# A nanobody against a Myxococcales DUF2489 protein

The starting design is a nanobody that sits across a helix and neighboring loops near the amino terminus of its target, a DUF2489 domain-containing protein from Myxococcales.

Target sequence: MAEVPPTIRMQLCIEDVLRNRVPLFDGVERLLGISEQVPELARDRDLRKLAELLAQVEHLPIGAARAHWQREALHRVDRELMELERRHQDAVFYACRRLQDALGRLLA

Starting nanobody: QVQLQESGGGLVQAGGSLRLSCAASEHQDRVRLAGWFRQAPGKEREFVAAIMWINGRPYYADSVKGRFTISRDNAKRTQYLQMSSLKPEDTAVYYCAALRIRPYYAPLEDHLYWGQGTQVTVSS

Modelled complex:
Amino acid sequence: MAEVPPTIRMQLCIEDVLRNRVPLFDGVERLLGISEQVPELARDRDLRKLAELLAQVEHLPIGAARAHWQREALHRVDRELMELERRHQDAVFYACRRLQDALGRLLA
Amino acid sequence: QVQLQESGGGLVQAGGSLRLSCAASEHQDRVRLAGWFRQAPGKEREFVAAIMWINGRPYYADSVKGRFTISRDNAKRTQYLQMSSLKPEDTAVYYCAALRIRPYYAPLEDHLYWGQGTQVTVSS
Repeated sequence: MAEVPPTIRMQLCIEDVLRNRVPLFDGVERLLGISEQVPELARDRDLRKLAELLAQVEHLPIGAARAHWQREALHRVDRELMELERRHQDAVFYACRRLQDALGRLLA
Repeated sequence: QVQLQESGGGLVQAGGSLRLSCAASEHQDRVRLAGWFRQAPGKEREFVAAIMWINGRPYYADSVKGRFTISRDNAKRTQYLQMSSLKPEDTAVYYCAALRIRPYYAPLEDHLYWGQGTQVTVSS
């Protein structure tokens, strides 16, 4: 979305993750994608941590990739995805809260 | 469903002030972000200011920071843009916008609602 600044789009996405409005790693993937448009955060350690966590679930269908999977295959693997989400939720939330602070400092 | 109506535009001399208002026709309790954009002739629409609904935090484009103030009045379902120290380069059609709560899979643009615009002209 070119009209809404990427920093604001990141804040909206973080809010979605922290309020459980989006599946955990769908939110992480979207957040990382938006962050590519914020060069001030290019070396942010929390974004790197989120990328490392996302890499652990890249073999599973998240976000847009789900459209390429058959329904019965999705049913089978979604249990594994739920378990990984439970395992990593605290780490994702911690990184997201720290990113909120960093974005607040950038926008001040 | 949500209809936004701007008012307060007009002609003003450089250095002057204007206050834009944007009234919503319905409840704004499902609004996530309220904001203002502007479009000068021959240019793409650009972001001016926004306010996050849940925490009231304002955001400004660098070109207007320190000169413009966004605010809202939840009771009146109205958002405002106070513009000060206006410059000829601020001349544009100003649009208010609101982003509503949406399912995560829905495109943002399908839930971003726009007013019809109000002209602001700053003469030198």

All structures and outcomes here are computer predictions, with binding judged by a model's scoring of the interface rather than measured. Numbering runs sequentially along each chain, not by an antibody scheme.

Nanobody Arg32, in CDR1, forms salt bridges with target Glu15 and Asp16 and a hydrogen bond to the backbone of target Leu12. Nanobody Leu33, Phe47 and Tyr59 gather around target Ile8, while nanobody Met52 and Leu99 cover Leu12. Framework Phe37 and Arg45 meet target Glu3, and CDR3 reaches target Met1, Val22 and Pro23. This design is the first baseline.

## 1. Positions 59, 108, 109 and 112

The first mutant changes tyrosine 59 to aspartate in CDR2, and leucine 108 to lysine, glutamate 109 to lysine and leucine 112 to arginine in CDR3. It comes out far behind in the prediction. Tyr59 had covered target Ile8 and Leu107, and Leu108 and Glu109 had touched target Met1, but the mutant cannot be placed reliably. Charges probably suit these nonpolar surfaces poorly, although no single substitution can be blamed.

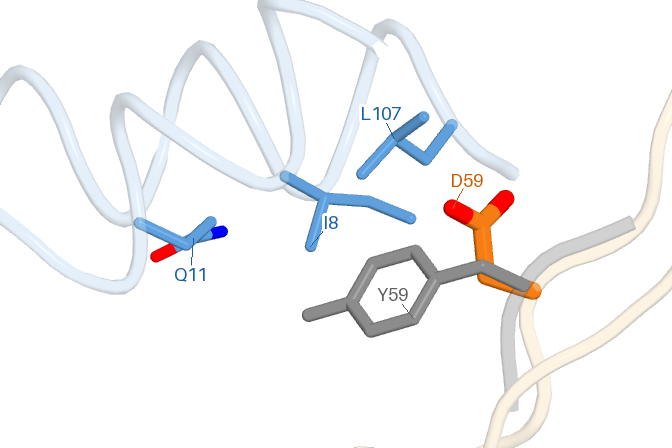
Tyrosine 59 (gray) to aspartate (orange), overlaid on the earlier pose, with target Ile8, Gln11 and Leu107 (blue). Throughout, dashed lines are the polar contacts of just the one model drawn; the discussion ignores those that don't recur across predictions.

## 2. Position 54

Changing isoleucine 54 to serine in CDR2 is predicted to strengthen binding. A contact with target Arg19 gives way to a hydrogen bond with target Glu15, whose carboxylate is a natural partner for a small hydroxyl group. Ser54 joins the baseline.

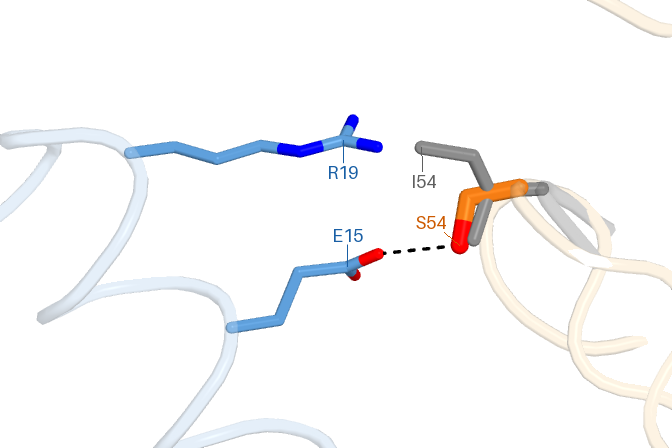
Isoleucine 54 to serine, with target Glu15 and Arg19.

## 3. Positions 32, 33, 104 and 105

This mutant combines arginine 32 to histidine and leucine 33 to arginine in CDR1 with tyrosine 104 to valine and tyrosine 105 to isoleucine in CDR3. It is far less likely to bind, by the model, and has no dependable placement. Losing Arg32's salt bridges or putting a charge beside target Ile8 could be responsible, as could removing Tyr104 from target Val22 and Pro23.

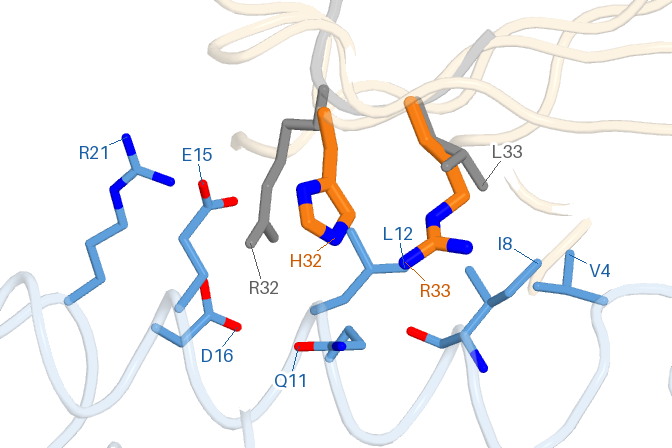
Arginine 32 to histidine and leucine 33 to arginine, overlaid on the earlier pose, near target Ile8, Leu12, Glu15 and Asp16.

## 4. Position 106

The CDR3 substitution of alanine 106 to tyrosine is expected to enhance affinity. Alanine has no lasting partner, whereas the ring lies against target Arg21 and Val22. Nanobody Tyr104 leaves that target loop, and nanobody Arg102 is no longer near target Arg30, which may relieve repulsion. Tyr106 is carried forward.

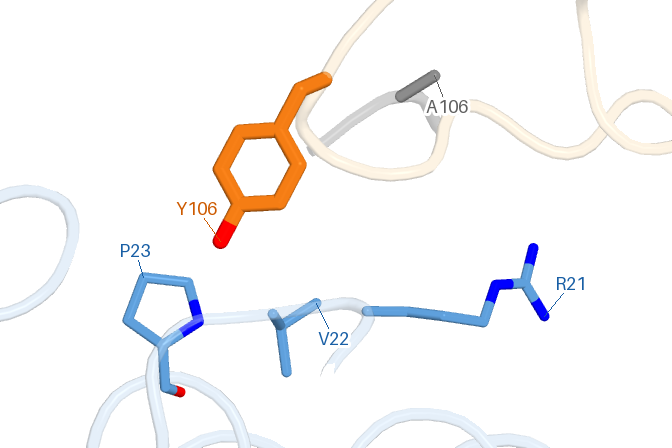
Alanine 106 to tyrosine, the old binder overlaid on the new pose, with target Arg21, Val22 and Pro23.

## 5. Position 108

Changing leucine 108 to valine is superior by the score. In the baseline, leucine only grazes target Arg21. Valine rests against target Asp16 and Arg21 and makes a main-chain hydrogen bond with the latter's backbone, while nanobody Pro107 gains target Val22 and Pro23. The shorter side chain seems to let the two loops draw together, and it is kept.

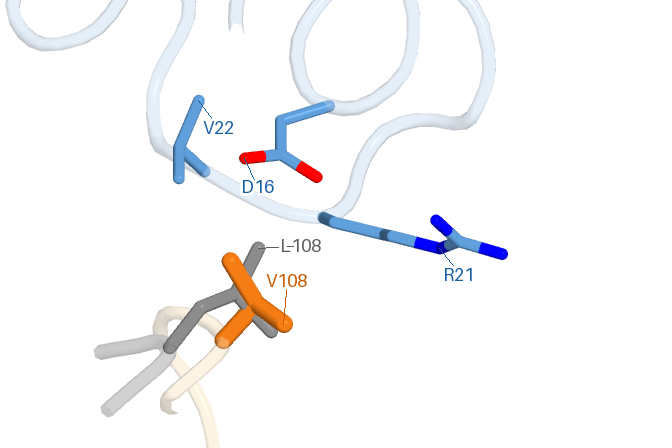
Leucine 108 to valine, with target Asp16, Arg21 and Val22.

## 6. Position 108

Taking valine 108 to glycine is predicted to weaken binding. Valine's contacts disappear, backbone hydrogen bond included, and nanobody Tyr106 and Pro107 lose some of their hold. Smaller size alone is apparently insufficient: valine's branch may both fill space and restrain the backbone.

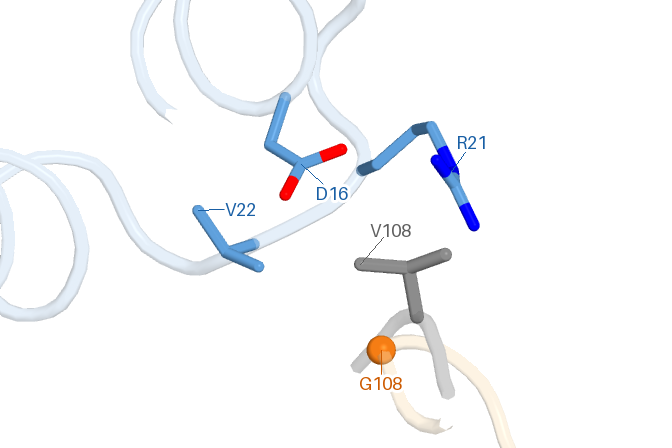
Valine 108 to glycine, with target Asp16, Arg21 and Val22.

## 7. Position 106

The tyrosine 106 to leucine mutant is far inferior by the score. The baseline ring spans target Arg21, Val22 and Pro23, and leucine holds none of them. The nanobody shifts, and its Pro107 and Val108 also lose contacts, suggesting that the ring seats this whole segment.

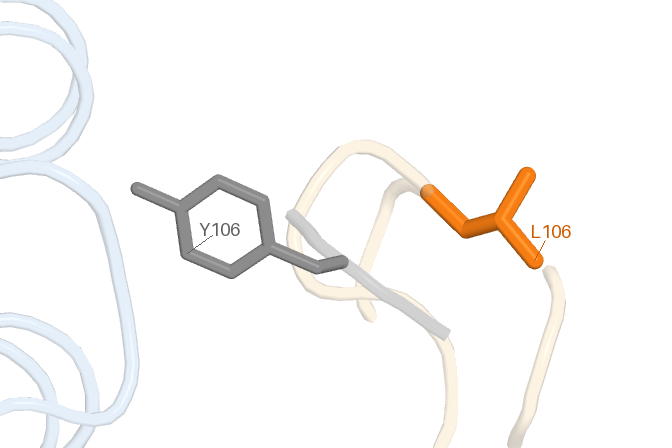
Tyrosine 106 to leucine, the old binder overlaid on the new pose.

## 8. Position 104

Changing tyrosine 104 to aspartate leaves the prediction about level. Tyr104 no longer engages the target steadily, and neither does aspartate, which probably explains the tolerance. The baseline keeps tyrosine.

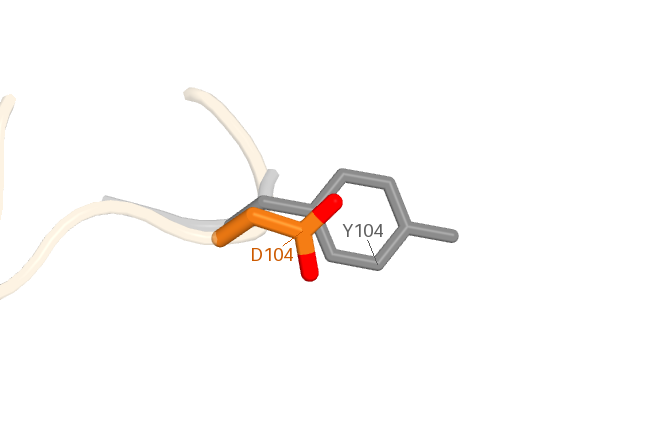
Tyrosine 104 to aspartate in close-up.

## 9. Position 106

Changing tyrosine 106 to valine is expected to reduce affinity. Valine finds no stable contact, and nanobody Pro107 leaves target Val22 and Pro23. Nanobody Tyr105 gains target Val22 and nanobody Leu112 gains target Val4, apparently without making up the loss.

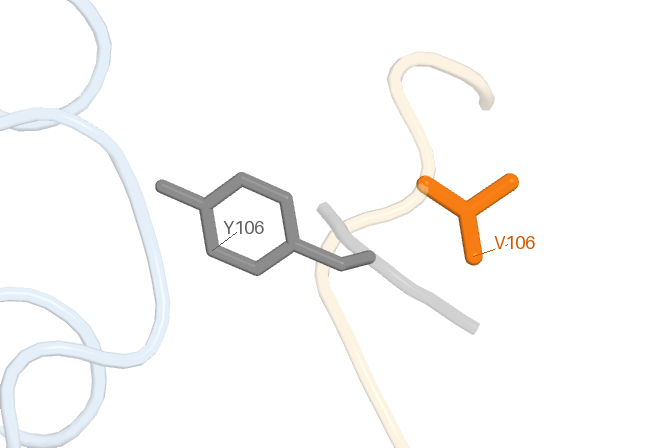
Tyrosine 106 to valine, the old binder overlaid on the new pose.

## 10. Position 52

The CDR2 substitution of methionine 52 to lysine makes little difference to the score. Lysine trades contact with target Gln11 and Leu12 for a salt bridge to target Glu15. Nanobody Tyr59 gains a hydrogen bond to Gln11, but nanobody Ser54 loses its own to Glu15. Gains and losses seem to cancel, and methionine stays.

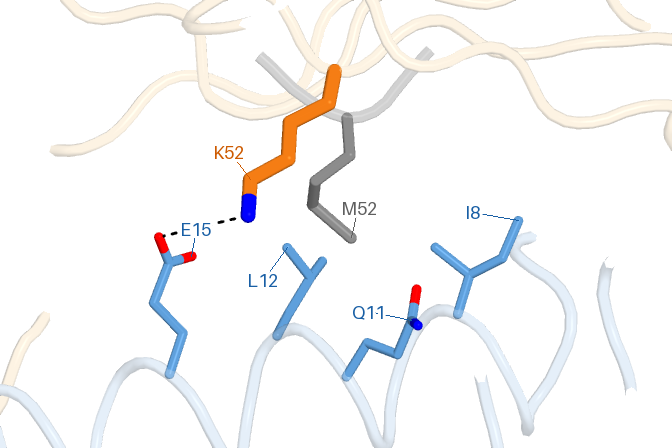
Methionine 52 to lysine, with target Ile8, Gln11, Leu12 and Glu15.

## 11. Position 32

With arginine 32 changed to tyrosine, the nanobody is much less likely to bind, by the model. No trustworthy complex emerges. A neutral ring cannot replace the salt bridges to target Glu15 and Asp16, which points to arginine as an anchor.

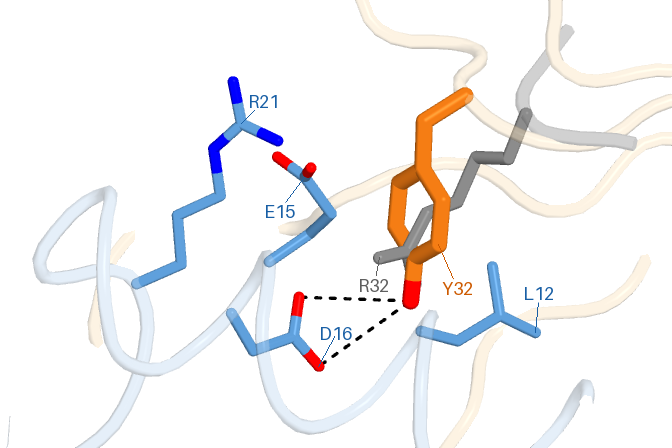
Arginine 32 to tyrosine, with target Leu12, Glu15, Asp16 and Arg21.

## 12. Position 107

The proline 107 to isoleucine mutant comes out behind in the prediction. Proline's contacts with target Val22 and Pro23 vanish, and neighboring Tyr106 also lets go of the target loop. Proline's rigidity plausibly keeps the tyrosine in position.

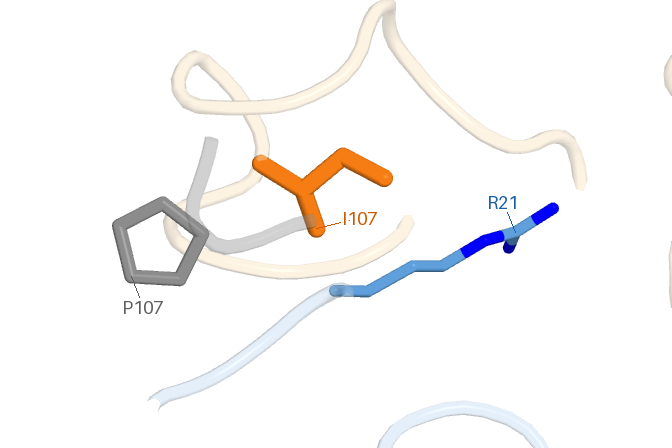
Proline 107 to isoleucine, the old binder overlaid on the new pose, with target Arg21.

## 13. Position 99

Changing leucine 99 to isoleucine in CDR3 is inferior by the score. The isomer retains target Met1 but loses target Leu12, and nanobody Leu33, Tyr106 and Pro107 shed contacts too. With size unchanged, the position of the branch appears to matter.

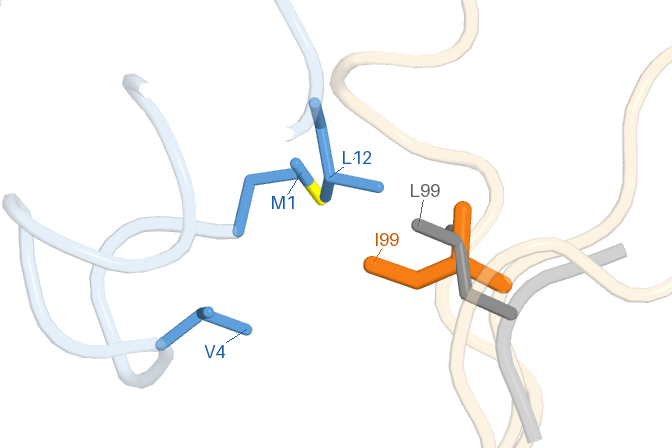
Leucine 99 to isoleucine, with target Met1, Val4 and Leu12.

## 14. Position 106

Changing tyrosine 106 to arginine is predicted to weaken binding. Arginine does not settle on the target, nanobody Pro107 disengages, and nanobody Val108 loses target Asp16. Repulsion from target Arg21 may contribute, but neutral replacements also fall behind, so the missing ring is the likelier common cause.

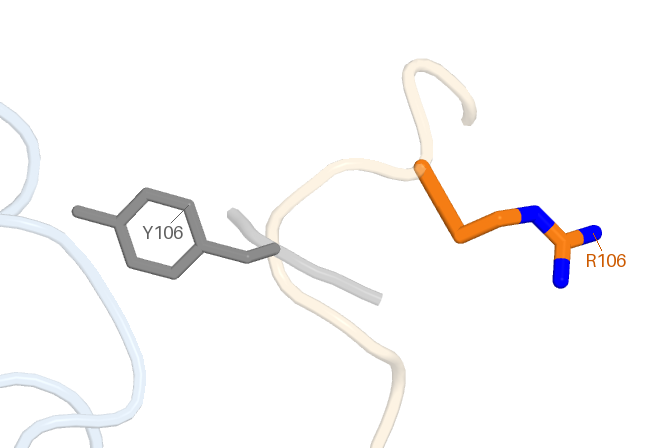
Tyrosine 106 to arginine, the old binder overlaid on the new pose.

## 15. Position 52

The methionine 52 to phenylalanine mutant roughly ties with the baseline in the prediction and is not adopted. The ring keeps target Leu12 and exchanges target Gln11 for Ile8. As with lysine, nanobody Tyr59 gains a hydrogen bond while Ser54 loses one, suggesting another even trade.

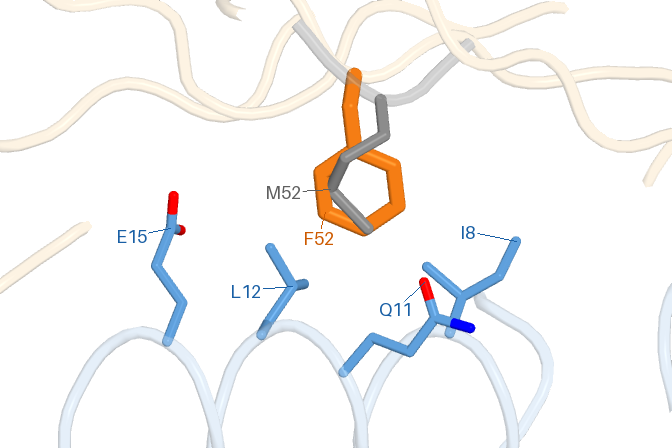
Methionine 52 to phenylalanine, with target Ile8, Gln11, Leu12 and Glu15.

## 16. Positions 34, 52, 109 and 112

This mutant joins alanine 34 to leucine in CDR1, methionine 52 to lysine in CDR2, and glutamate 109 to valine and leucine 112 to methionine in CDR3. It comes out ahead in the prediction and becomes the baseline.

Here Lys52 keeps methionine's contacts with target Gln11 and Leu12, adding a hydrogen bond to Gln11 and a salt bridge to target Glu15. Nanobody Arg32 gives up Glu15, and nanobody Leu99 leaves Leu12. Leu34 and Val109 have no lasting target partners, and Met112 only brushes target Met1 and Val4. Because lysine alone made little difference, the gain cannot be assigned to any one substitution.

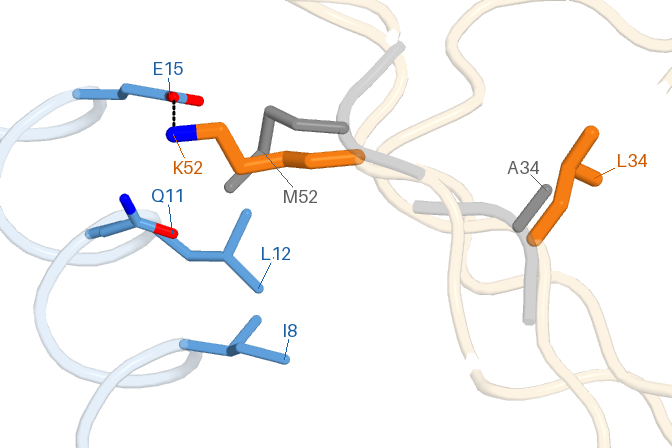
Methionine 52 to lysine and alanine 34 to leucine, with target Ile8, Gln11, Leu12 and Glu15.

## 17. Position 33

Changing leucine 33 to phenylalanine is expected to reduce affinity greatly. The ring keeps target Val4 but meets target Leu12 instead of Ile8, while nanobody Lys52 loses Leu12 and its hydrogen bond to target Gln11. The extra bulk may crowd the helix, outweighing new hydrogen bonds from nanobody Arg57 and Tyr59.

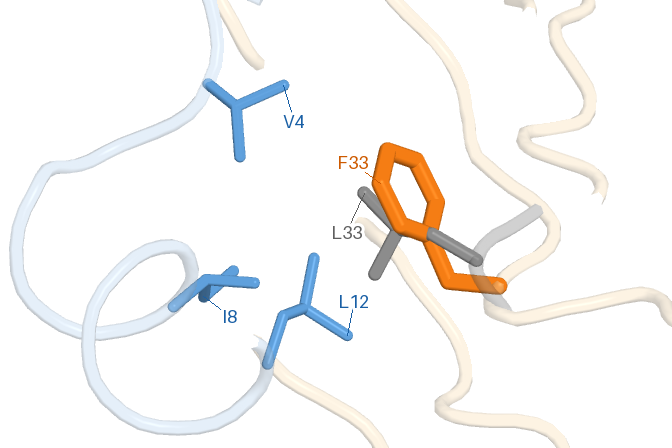
Leucine 33 to phenylalanine, with target Val4, Ile8 and Leu12.

## 18. Position 106

On the updated baseline, tyrosine 106 to leucine comes out far behind in the prediction. Leucine again misses target Arg21, Val22 and Pro23, and nanobody Leu33, Pro107 and Val108 lose contacts. Hydrophobicity alone seems unable to replace a broad, flat ring.

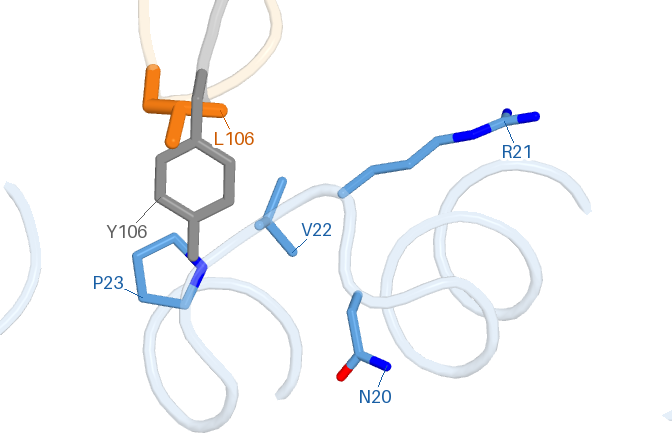
Tyrosine 106 to leucine, with target Asn20, Arg21, Val22 and Pro23.

## 19. Position 32

The arginine 32 to lysine mutant is less likely to bind, by the model. Lysine preserves the salt bridge to target Asp16 but neither touches target Leu12 nor bonds to its backbone. Nanobody Asp110 also comes near the like-charged Asp16. Arginine's guanidinium group probably supplies reach and hydrogen-bond geometry as well as charge.

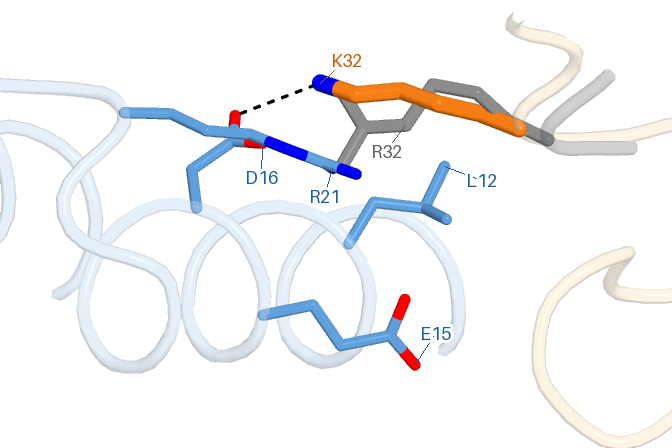
Arginine 32 to lysine, with target Leu12, Glu15, Asp16 and Arg21.

## The resulting design

The best design is mutant 16, far superior to the start by the score and with a confidently predicted interface. It differs from the start by Leu34, Lys52, Ser54, Tyr106, Val108, Val109 and Met112.

Final nanobody: QVQLQESGGGLVQAGGSLRLSCAASEHQDRVRLLGWFRQAPGKEREFVAAIKWSNGRPYYADSVKGRFTISRDNAKRTQYLQMSSLKPEDTAVYYCAALRIRPYYYPVVDHMYWGQGTQVTVSS

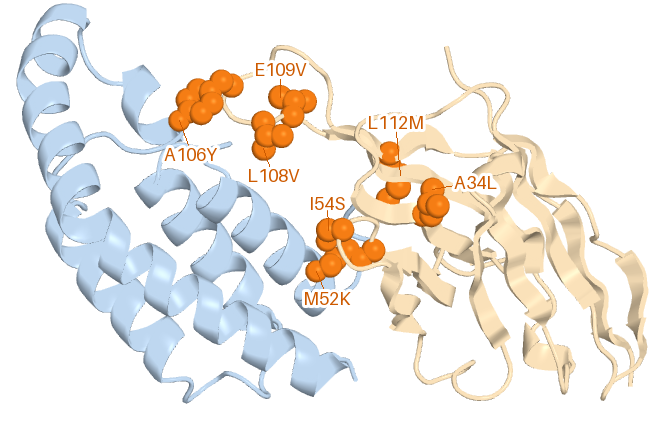
The final complex, with the target pale blue, the nanobody pale orange and the changed side chains as orange spheres.

## What this target wants

Along the target helix, the predictions favor arginine at nanobody position 32, engaging target Asp16 and the Leu12 backbone, and leucine at 33, against target Val4 and Ile8. Serine at 54 suits target Glu15, while position 52 tolerates methionine, phenylalanine or lysine. Nanobody Leu99, at target Met1, is preferred to isoleucine. Nanobody Phe37, Arg45, Phe47 and Tyr59 complete this surface, though none is tested alone.

At the target's Arg21–Pro23 loop, the predictions favor a CDR3 segment that works as a unit: an aromatic tyrosine at 106, a rigid proline at 107 and a compact valine at 108. They argue against aliphatic or positively charged replacements at 106, added flexibility at 107 or 108, a bulky ring at 33, and replacing Arg32, even with lysine.